Q: A lone cysteine sits on a helix of the target, a pyridoxamine 5'-phosphate oxidase family protein from Chloroflexota, and the binder is a nanobody modelled against that helix.

Target: MNYTKVRREDRAIYDDAWIAEFLCQAPVIAVSFTDGNQPYVKPTLFIYDPERHAVYFHATQFGRTTELLRQHPKAAFTAFEMGRLLPAERAMDFSVEYESVVAFGEIAIIDDEDEATHGLQLLLNKYFPHLKPGEDYASIQSRELKITAVFRLDIQEWVGKRKRVDDDFPGAFSYNALPIRPTSA

Starting nanobody: QVQLQESGGGLVQAGGSLRLSCAASGNIPRIINMGWYRQAPGKEREFVASILFTGYTKYADSVKGRFTISRDNAKNTVYLQMNSLKPEDTAVYYCAVAGAPSRARLNEFDYWGQGTQVTVSS

Backbone model:
């Protein structure tokens, strides 16, 4: 089954560079995995590593999630950015501007300390690019790796989607800035 | 408000090398993409190379194998190492930057430098 086939081909983005840039910009993803039956969703900070074609993320606790992923490593993730809401004359034609990525692959739990340090350092570099390790904060230590689970999702397939209309699209507005109702006597 | 300062341009003989630098300063948003464009006299501005803060690079076909883009994220600086230069590389080279709140994507940049001249003589 091709999980990355987009039904609206005019919205599909297969350009790897576009998808990589979107993931650099995205502040969070939602990762989906399963216990074999029950779907789980984990919102998380992440970093896309182009050399491995993978994303790293972490958690501050271990437990059943780690064991589930060892048994059921297949996973997906998504990120999206909402644009303006787009009114229309018919309810079914109402729409929204957006950009999104969906990716599919497998999660590995990183036991190697050098790789775990690498993944955590990439995360710090994404979210705190103005700070230097060993100067502005202490370098990652082995004891910190014992309390932090580091995960790598190896990406097998990914696809972007986008809908965007002209800037002057009638009645377009941002979710948090409701316009005044357009019809009056 | 972002200011971009290019440096490293000049005159060089064909087959030679130059290294361009561009530093971003001011009230800088989270910088996602940095890149270089060039414009020869009488031609439209064309893409040369770009690099995401993760190290993901893209090159125009005309410069692949000869040019290398890199960046120093702590300094908000992008570099373009230009080797095996040809007279066809003669142009004004512009630094470009895209920030996180921007709608910019690949080849869409929010901030531009004033440009630096590169001239390759035979």

How do they meet?

A: The binder's CDR2 loop covers the target's Ala20 and Cys24, while CDR3 reaches a charged patch around the target's Glu99 and Arg164. All structures and outcomes here are computed, and experiments might show otherwise.

Q: What does isoleucine in place of the binder's Leu52 do?

A: Predicted binding is reduced. Leucine rests against the target's Ala20, Glu21 and Cys24, whereas this candidate cannot be placed reliably. Branching nearer the backbone may suit the helix less well.

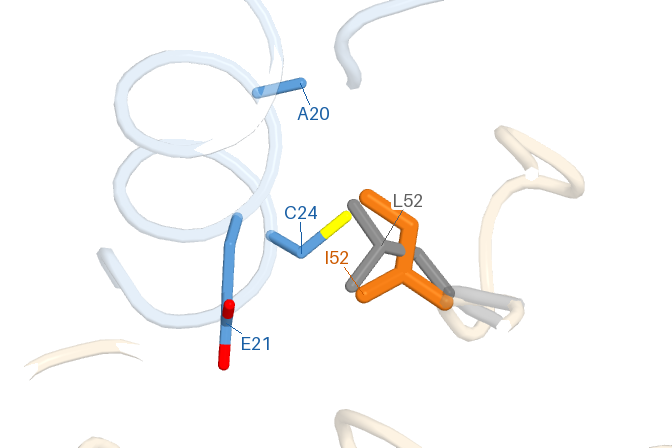
Isoleucine in place of Leu52 near Ala20, Glu21 and Cys24, with the old side chain gray, the new orange and target residues blue. Here and below, any dashes link polar atoms that lie close in one sampled model; the text follows the consensus of the predictions, so the two can differ.

Q: And tryptophan in place of Tyr56, with lysine in place of Arg105?

A: The pair is inferior by the score. Tyr56 hydrogen-bonds to the backbone of target Ala17, and Arg105 forms salt bridges with target Glu81 and Glu99. The new arrangement is uncertain, and neither mutation can be blamed alone.

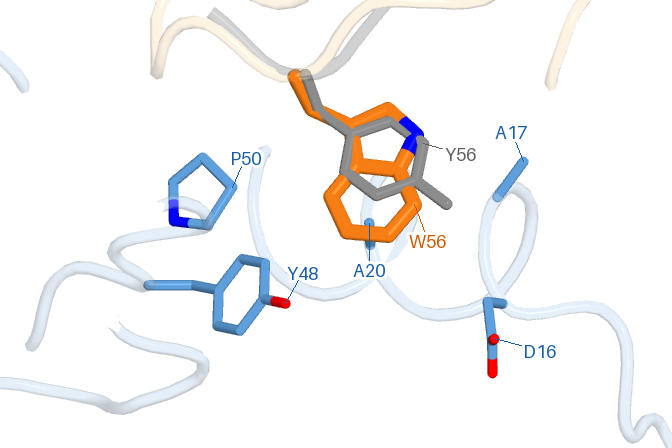
Tryptophan in place of Tyr56, near target Ala17, Ala20 and Pro50.

Q: What about leucine in place of Tyr56 and tyrosine in place of Arg103?

A: Predicted affinity falls sharply, and no dependable structure emerges. Leucine cannot supply tyrosine's hydrogen bond, and position 103 gives up the charge that pairs with target Asp167; either could matter.

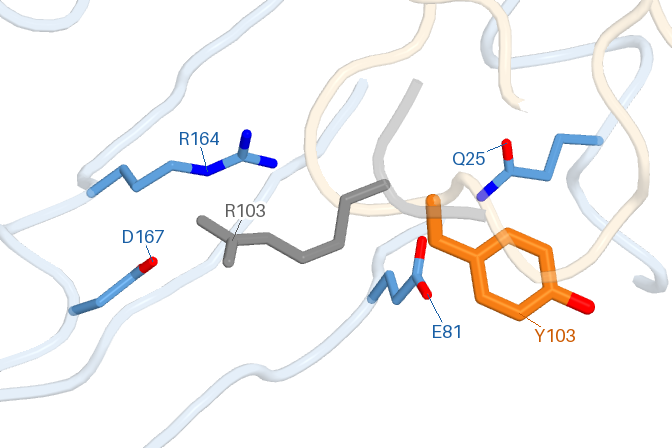
Tyrosine in place of Arg103, near target Arg164 and Asp167.

Q: How does glutamate in place of Leu106, in CDR3, fare?

A: The modelled interface improves. Leucine touches target Ala17; glutamate instead forms salt bridges with target Arg162 and Arg164, which probably outweigh repulsion from nearby Glu99. The binder's Asn33 and Ser102 also gain hydrogen bonds, to target Glu21 and Gln25 respectively. This becomes the working design.

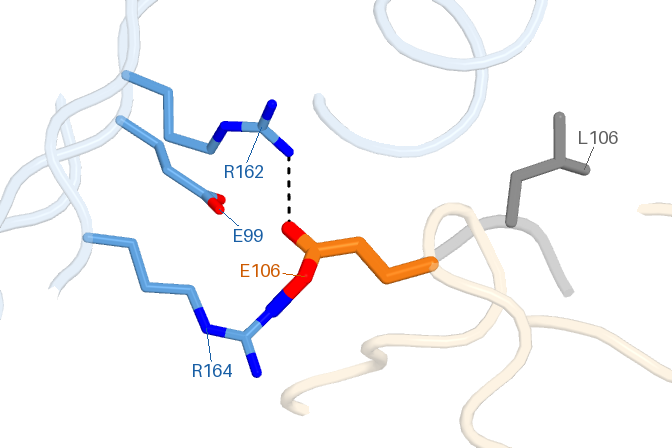
Glutamate in place of Leu106, near target Glu99, Arg162 and Arg164.

Q: Suppose it takes glutamate in place of Phe53 and alanine in place of Arg105?

A: Predicted affinity rises, and both mutations are kept. Phe53 lies against target Cys24, Asn125, Lys126 and Pro129, while glutamate only grazes Cys24. Ala105 loses the salt bridge to target Glu99 but fits against Ala17 and Trp18, retaining a backbone hydrogen bond to Glu21. These contacts do not readily explain the gain.

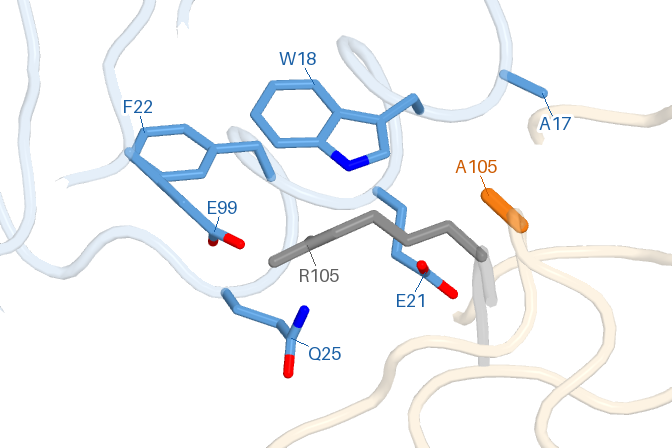
Alanine in place of Arg105, near target Ala17, Trp18, Glu21 and Glu99.

Q: What of tyrosine in place of Leu52, with arginine in place of Pro101?

A: The modelled interface deteriorates badly, leaving the binder's position unclear. Tyrosine may be too bulky for leucine's spot on the helix, though replacing proline, which just brushes target Gln25, could also loosen CDR3.

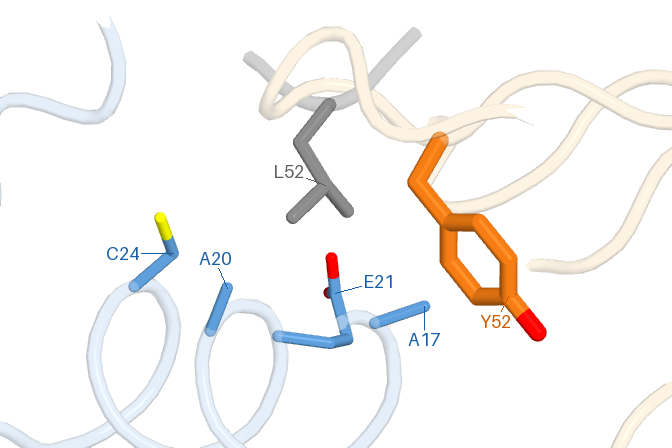
Tyrosine in place of Leu52, near target Ala20, Glu21 and Cys24.

Q: And phenylalanine in place of Tyr56?

A: Predicted binding is greatly reduced, with no trustworthy placement. Phenylalanine lacks the hydroxyl that bonds to target Ala17, suggesting that this working design depends on that bond.

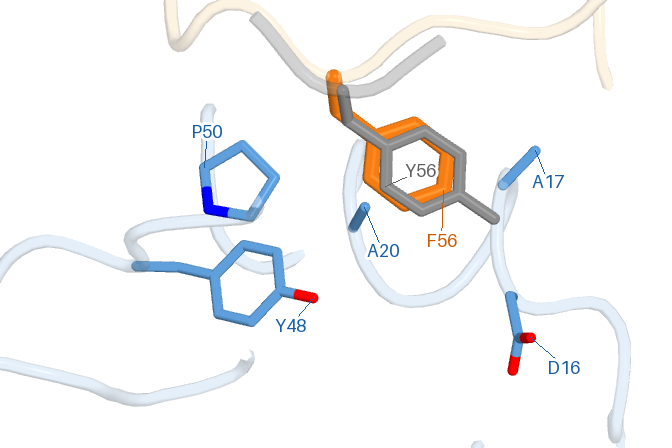
Phenylalanine in place of Tyr56, near target Asp16, Ala17 and Pro50.

Q: What happens with alanine in place of Ser102?

A: Predicted affinity falls. Alanine keeps the backbone hydrogen bond to target Gln25 and still touches Glu21, but loses serine's hydrogen bond to that glutamate, the likely cost. The binder's Arg103 also stops leaning on target Arg164.

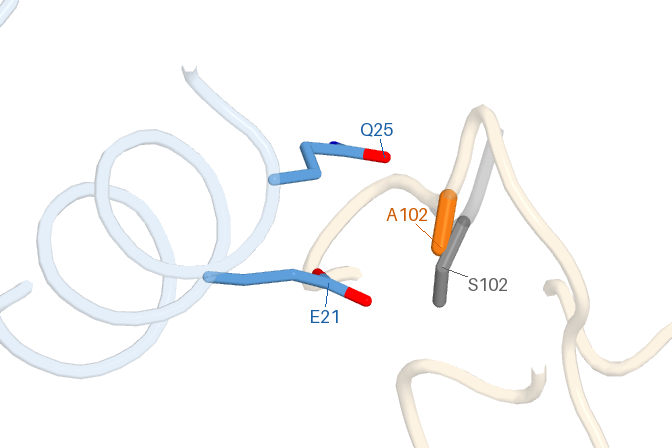
Alanine in place of Ser102, near target Glu21 and Gln25.

Q: How about glycine in place of Glu53 and tyrosine in place of Arg103?

A: This candidate is far inferior by the score, and its geometry is unresolved. Glu53 makes little contact, while Arg103 lies against target Arg164 despite their like charges. Added flexibility or a poorly fitting ring might outweigh any relief from repulsion.

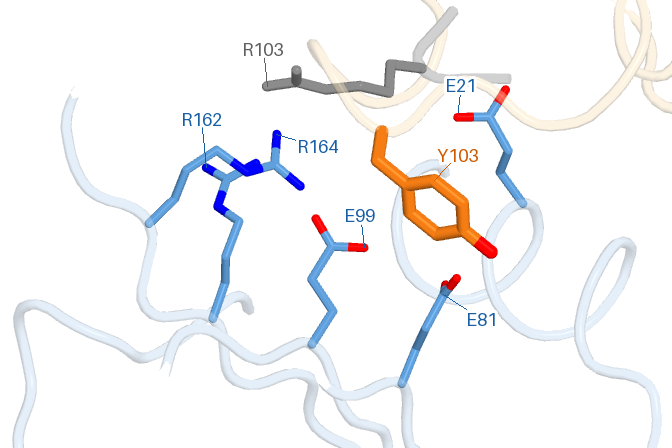
Tyrosine in place of Arg103, near target Glu99, Arg162 and Arg164.

Q: And phenylalanine in place of Thr54, with tryptophan in place of Tyr56?

A: Predicted affinity falls steeply. Both original residues touch target Pro50, so larger rings may crowd that area, but there is no reliable structure to confirm it.

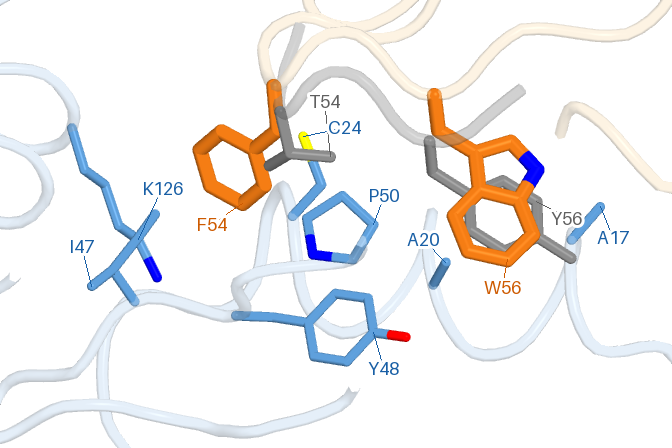
Phenylalanine in place of Thr54 and tryptophan in place of Tyr56, near target Ala20, Cys24 and Pro50.

Q: What does methionine in place of Thr54 do?

A: Predicted binding is improved. Threonine touches target Cys24 and Pro50; methionine keeps Cys24 and reaches Ala20, Ile47 and Tyr48. Its flexible, nonpolar chain seems to fill the space between helix and strand. It joins the working design.

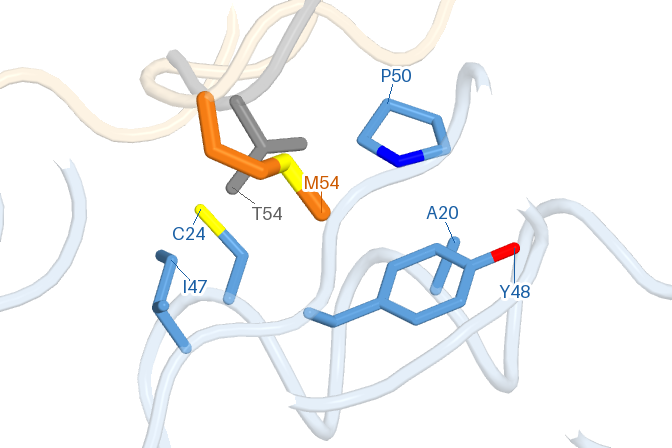
Methionine in place of Thr54, near target Ala20, Cys24, Ile47 and Tyr48.

Q: What about methionine in place of Leu52, with asparagine in place of Ser102?

A: The modelled interface deteriorates severely, and the new contacts are uncertain. The mutations may disturb leucine's fit against the helix, serine's hydrogen bond to target Glu21, or both.

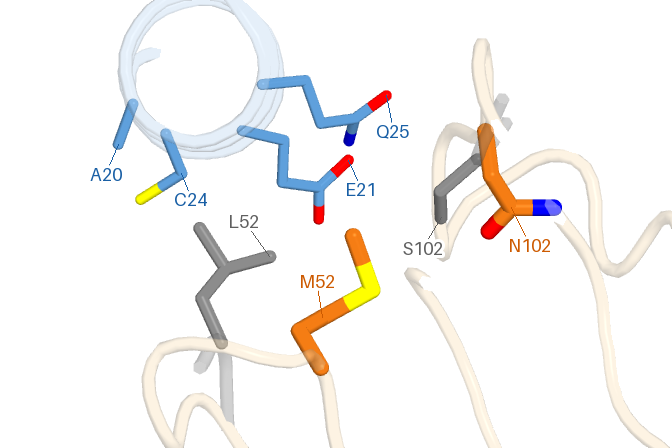
Methionine in place of Leu52 and asparagine in place of Ser102, near target Glu21, Cys24 and Gln25.

Q: And isoleucine in place of Tyr56, with lysine in place of Arg103?

A: Predicted binding is much reduced, without a credible docked arrangement. Isoleucine lacks the ring and hydroxyl that meet target Ala17. Lysine stays positive but may not reproduce the salt bridge Arg103 now makes with target Glu99.

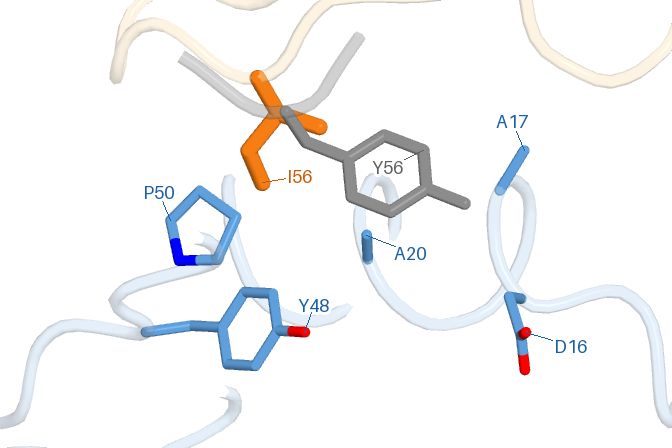
Isoleucine in place of Tyr56, near target Ala17, Ala20 and Pro50.

Q: How does phenylalanine in place of Tyr56 fare in the current working design?

A: Predicted binding is essentially unchanged, and tyrosine stays. The ring covers target Asp16, Ala17, Ala20 and Pro50, although the hydrogen bond to Ala17 goes, as does one between binder Glu106 and target Trp18. Met54 is the only sequence difference from the earlier phenylalanine candidate, so its packing may make the hydroxyl dispensable.

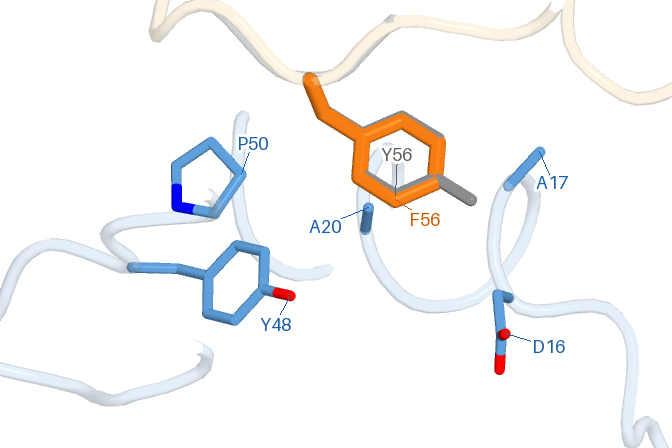
Phenylalanine in place of Tyr56, near target Asp16, Ala17, Ala20 and Pro50.

Q: What of arginine in place of Glu106?

A: Predicted affinity falls a long way. Glutamate pairs with target Arg162 and hydrogen-bonds to Trp18. The candidate has no convincing placement, plausibly because reversing the charge turns attraction into repulsion.

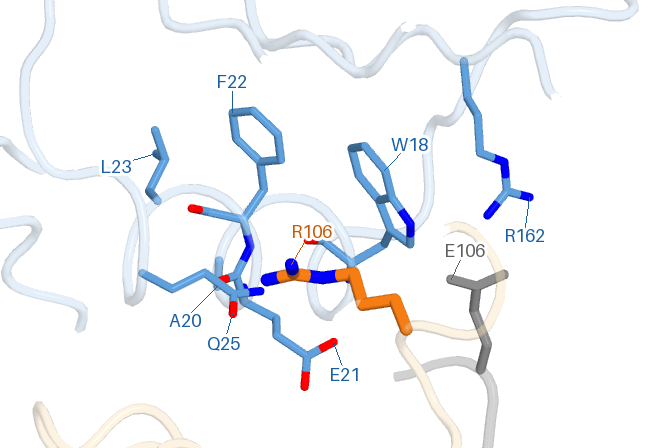
Arginine in place of Glu106, near target Trp18, Glu21 and Arg162.

Q: And isoleucine in place of Leu52, in this background?

A: It is far inferior by the score. Isoleucine touches target Ala20, Glu21 and Cys24 as leucine does, but binder Arg30 loses its hydrogen bond to the backbone of target Lys126. The altered shape may shift the binder; the local contacts alone do not explain so large a drop.

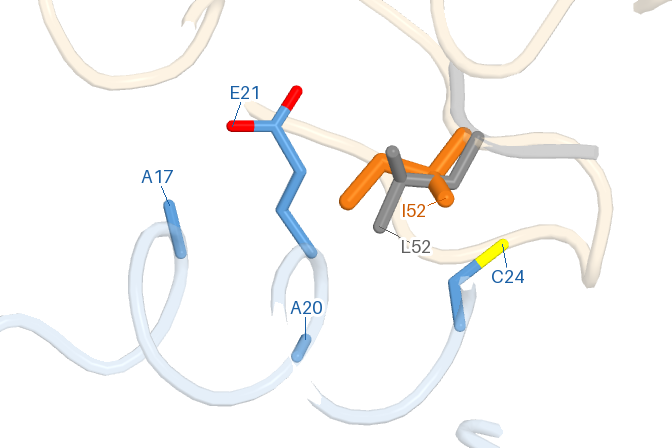
Isoleucine in place of Leu52, near target Ala17, Ala20, Glu21 and Cys24.

Q: Which design is best overall?

A: The one carrying Glu53, Met54, Ala105 and Glu106. It is far superior to the start by the score, with moderate confidence in its predicted interface.

Its sequence: QVQLQESGGGLVQAGGSLRLSCAASGNIPRIINMGWYRQAPGKEREFVASILEMGYTKYADSVKGRFTISRDNAKNTVYLQMNSLKPEDTAVYYCAVAGAPSRAAENEFDYWGQGTQVTVSS

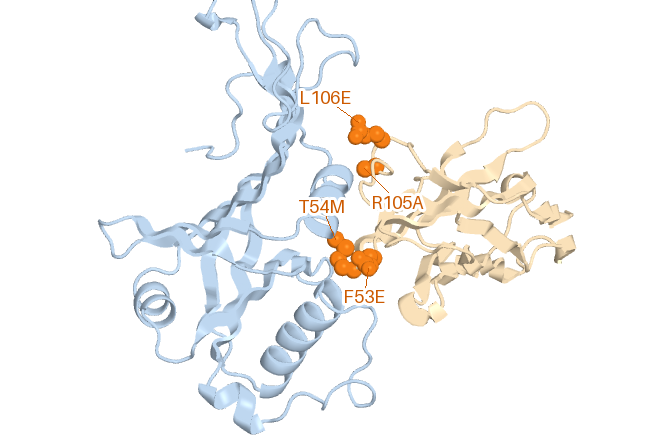
The whole final complex, with the target pale blue, the binder pale orange and side chains that differ from the start as orange spheres.

Q: What does this target want from a binder?

A: In CDR2, the predictions favor nonpolar cover around the target's Ala20 and Cys24: leucine at 52, methionine at 54 and tyrosine at 56, where phenylalanine is tolerated only alongside Met54. In CDR3, they favor serine at 102 to hydrogen-bond with target Glu21, and glutamate at 106 facing target Arg162. The binder's Glu53 and Ala105 are supported only as a pair, and its Arg103 is retained, though never changed alone.

The predictions disfavor isoleucine at 52, alanine at 102 and arginine at 106. Tyrosine or methionine at 52, and tryptophan, leucine or isoleucine at 56, also look best avoided, though that evidence comes from paired mutations.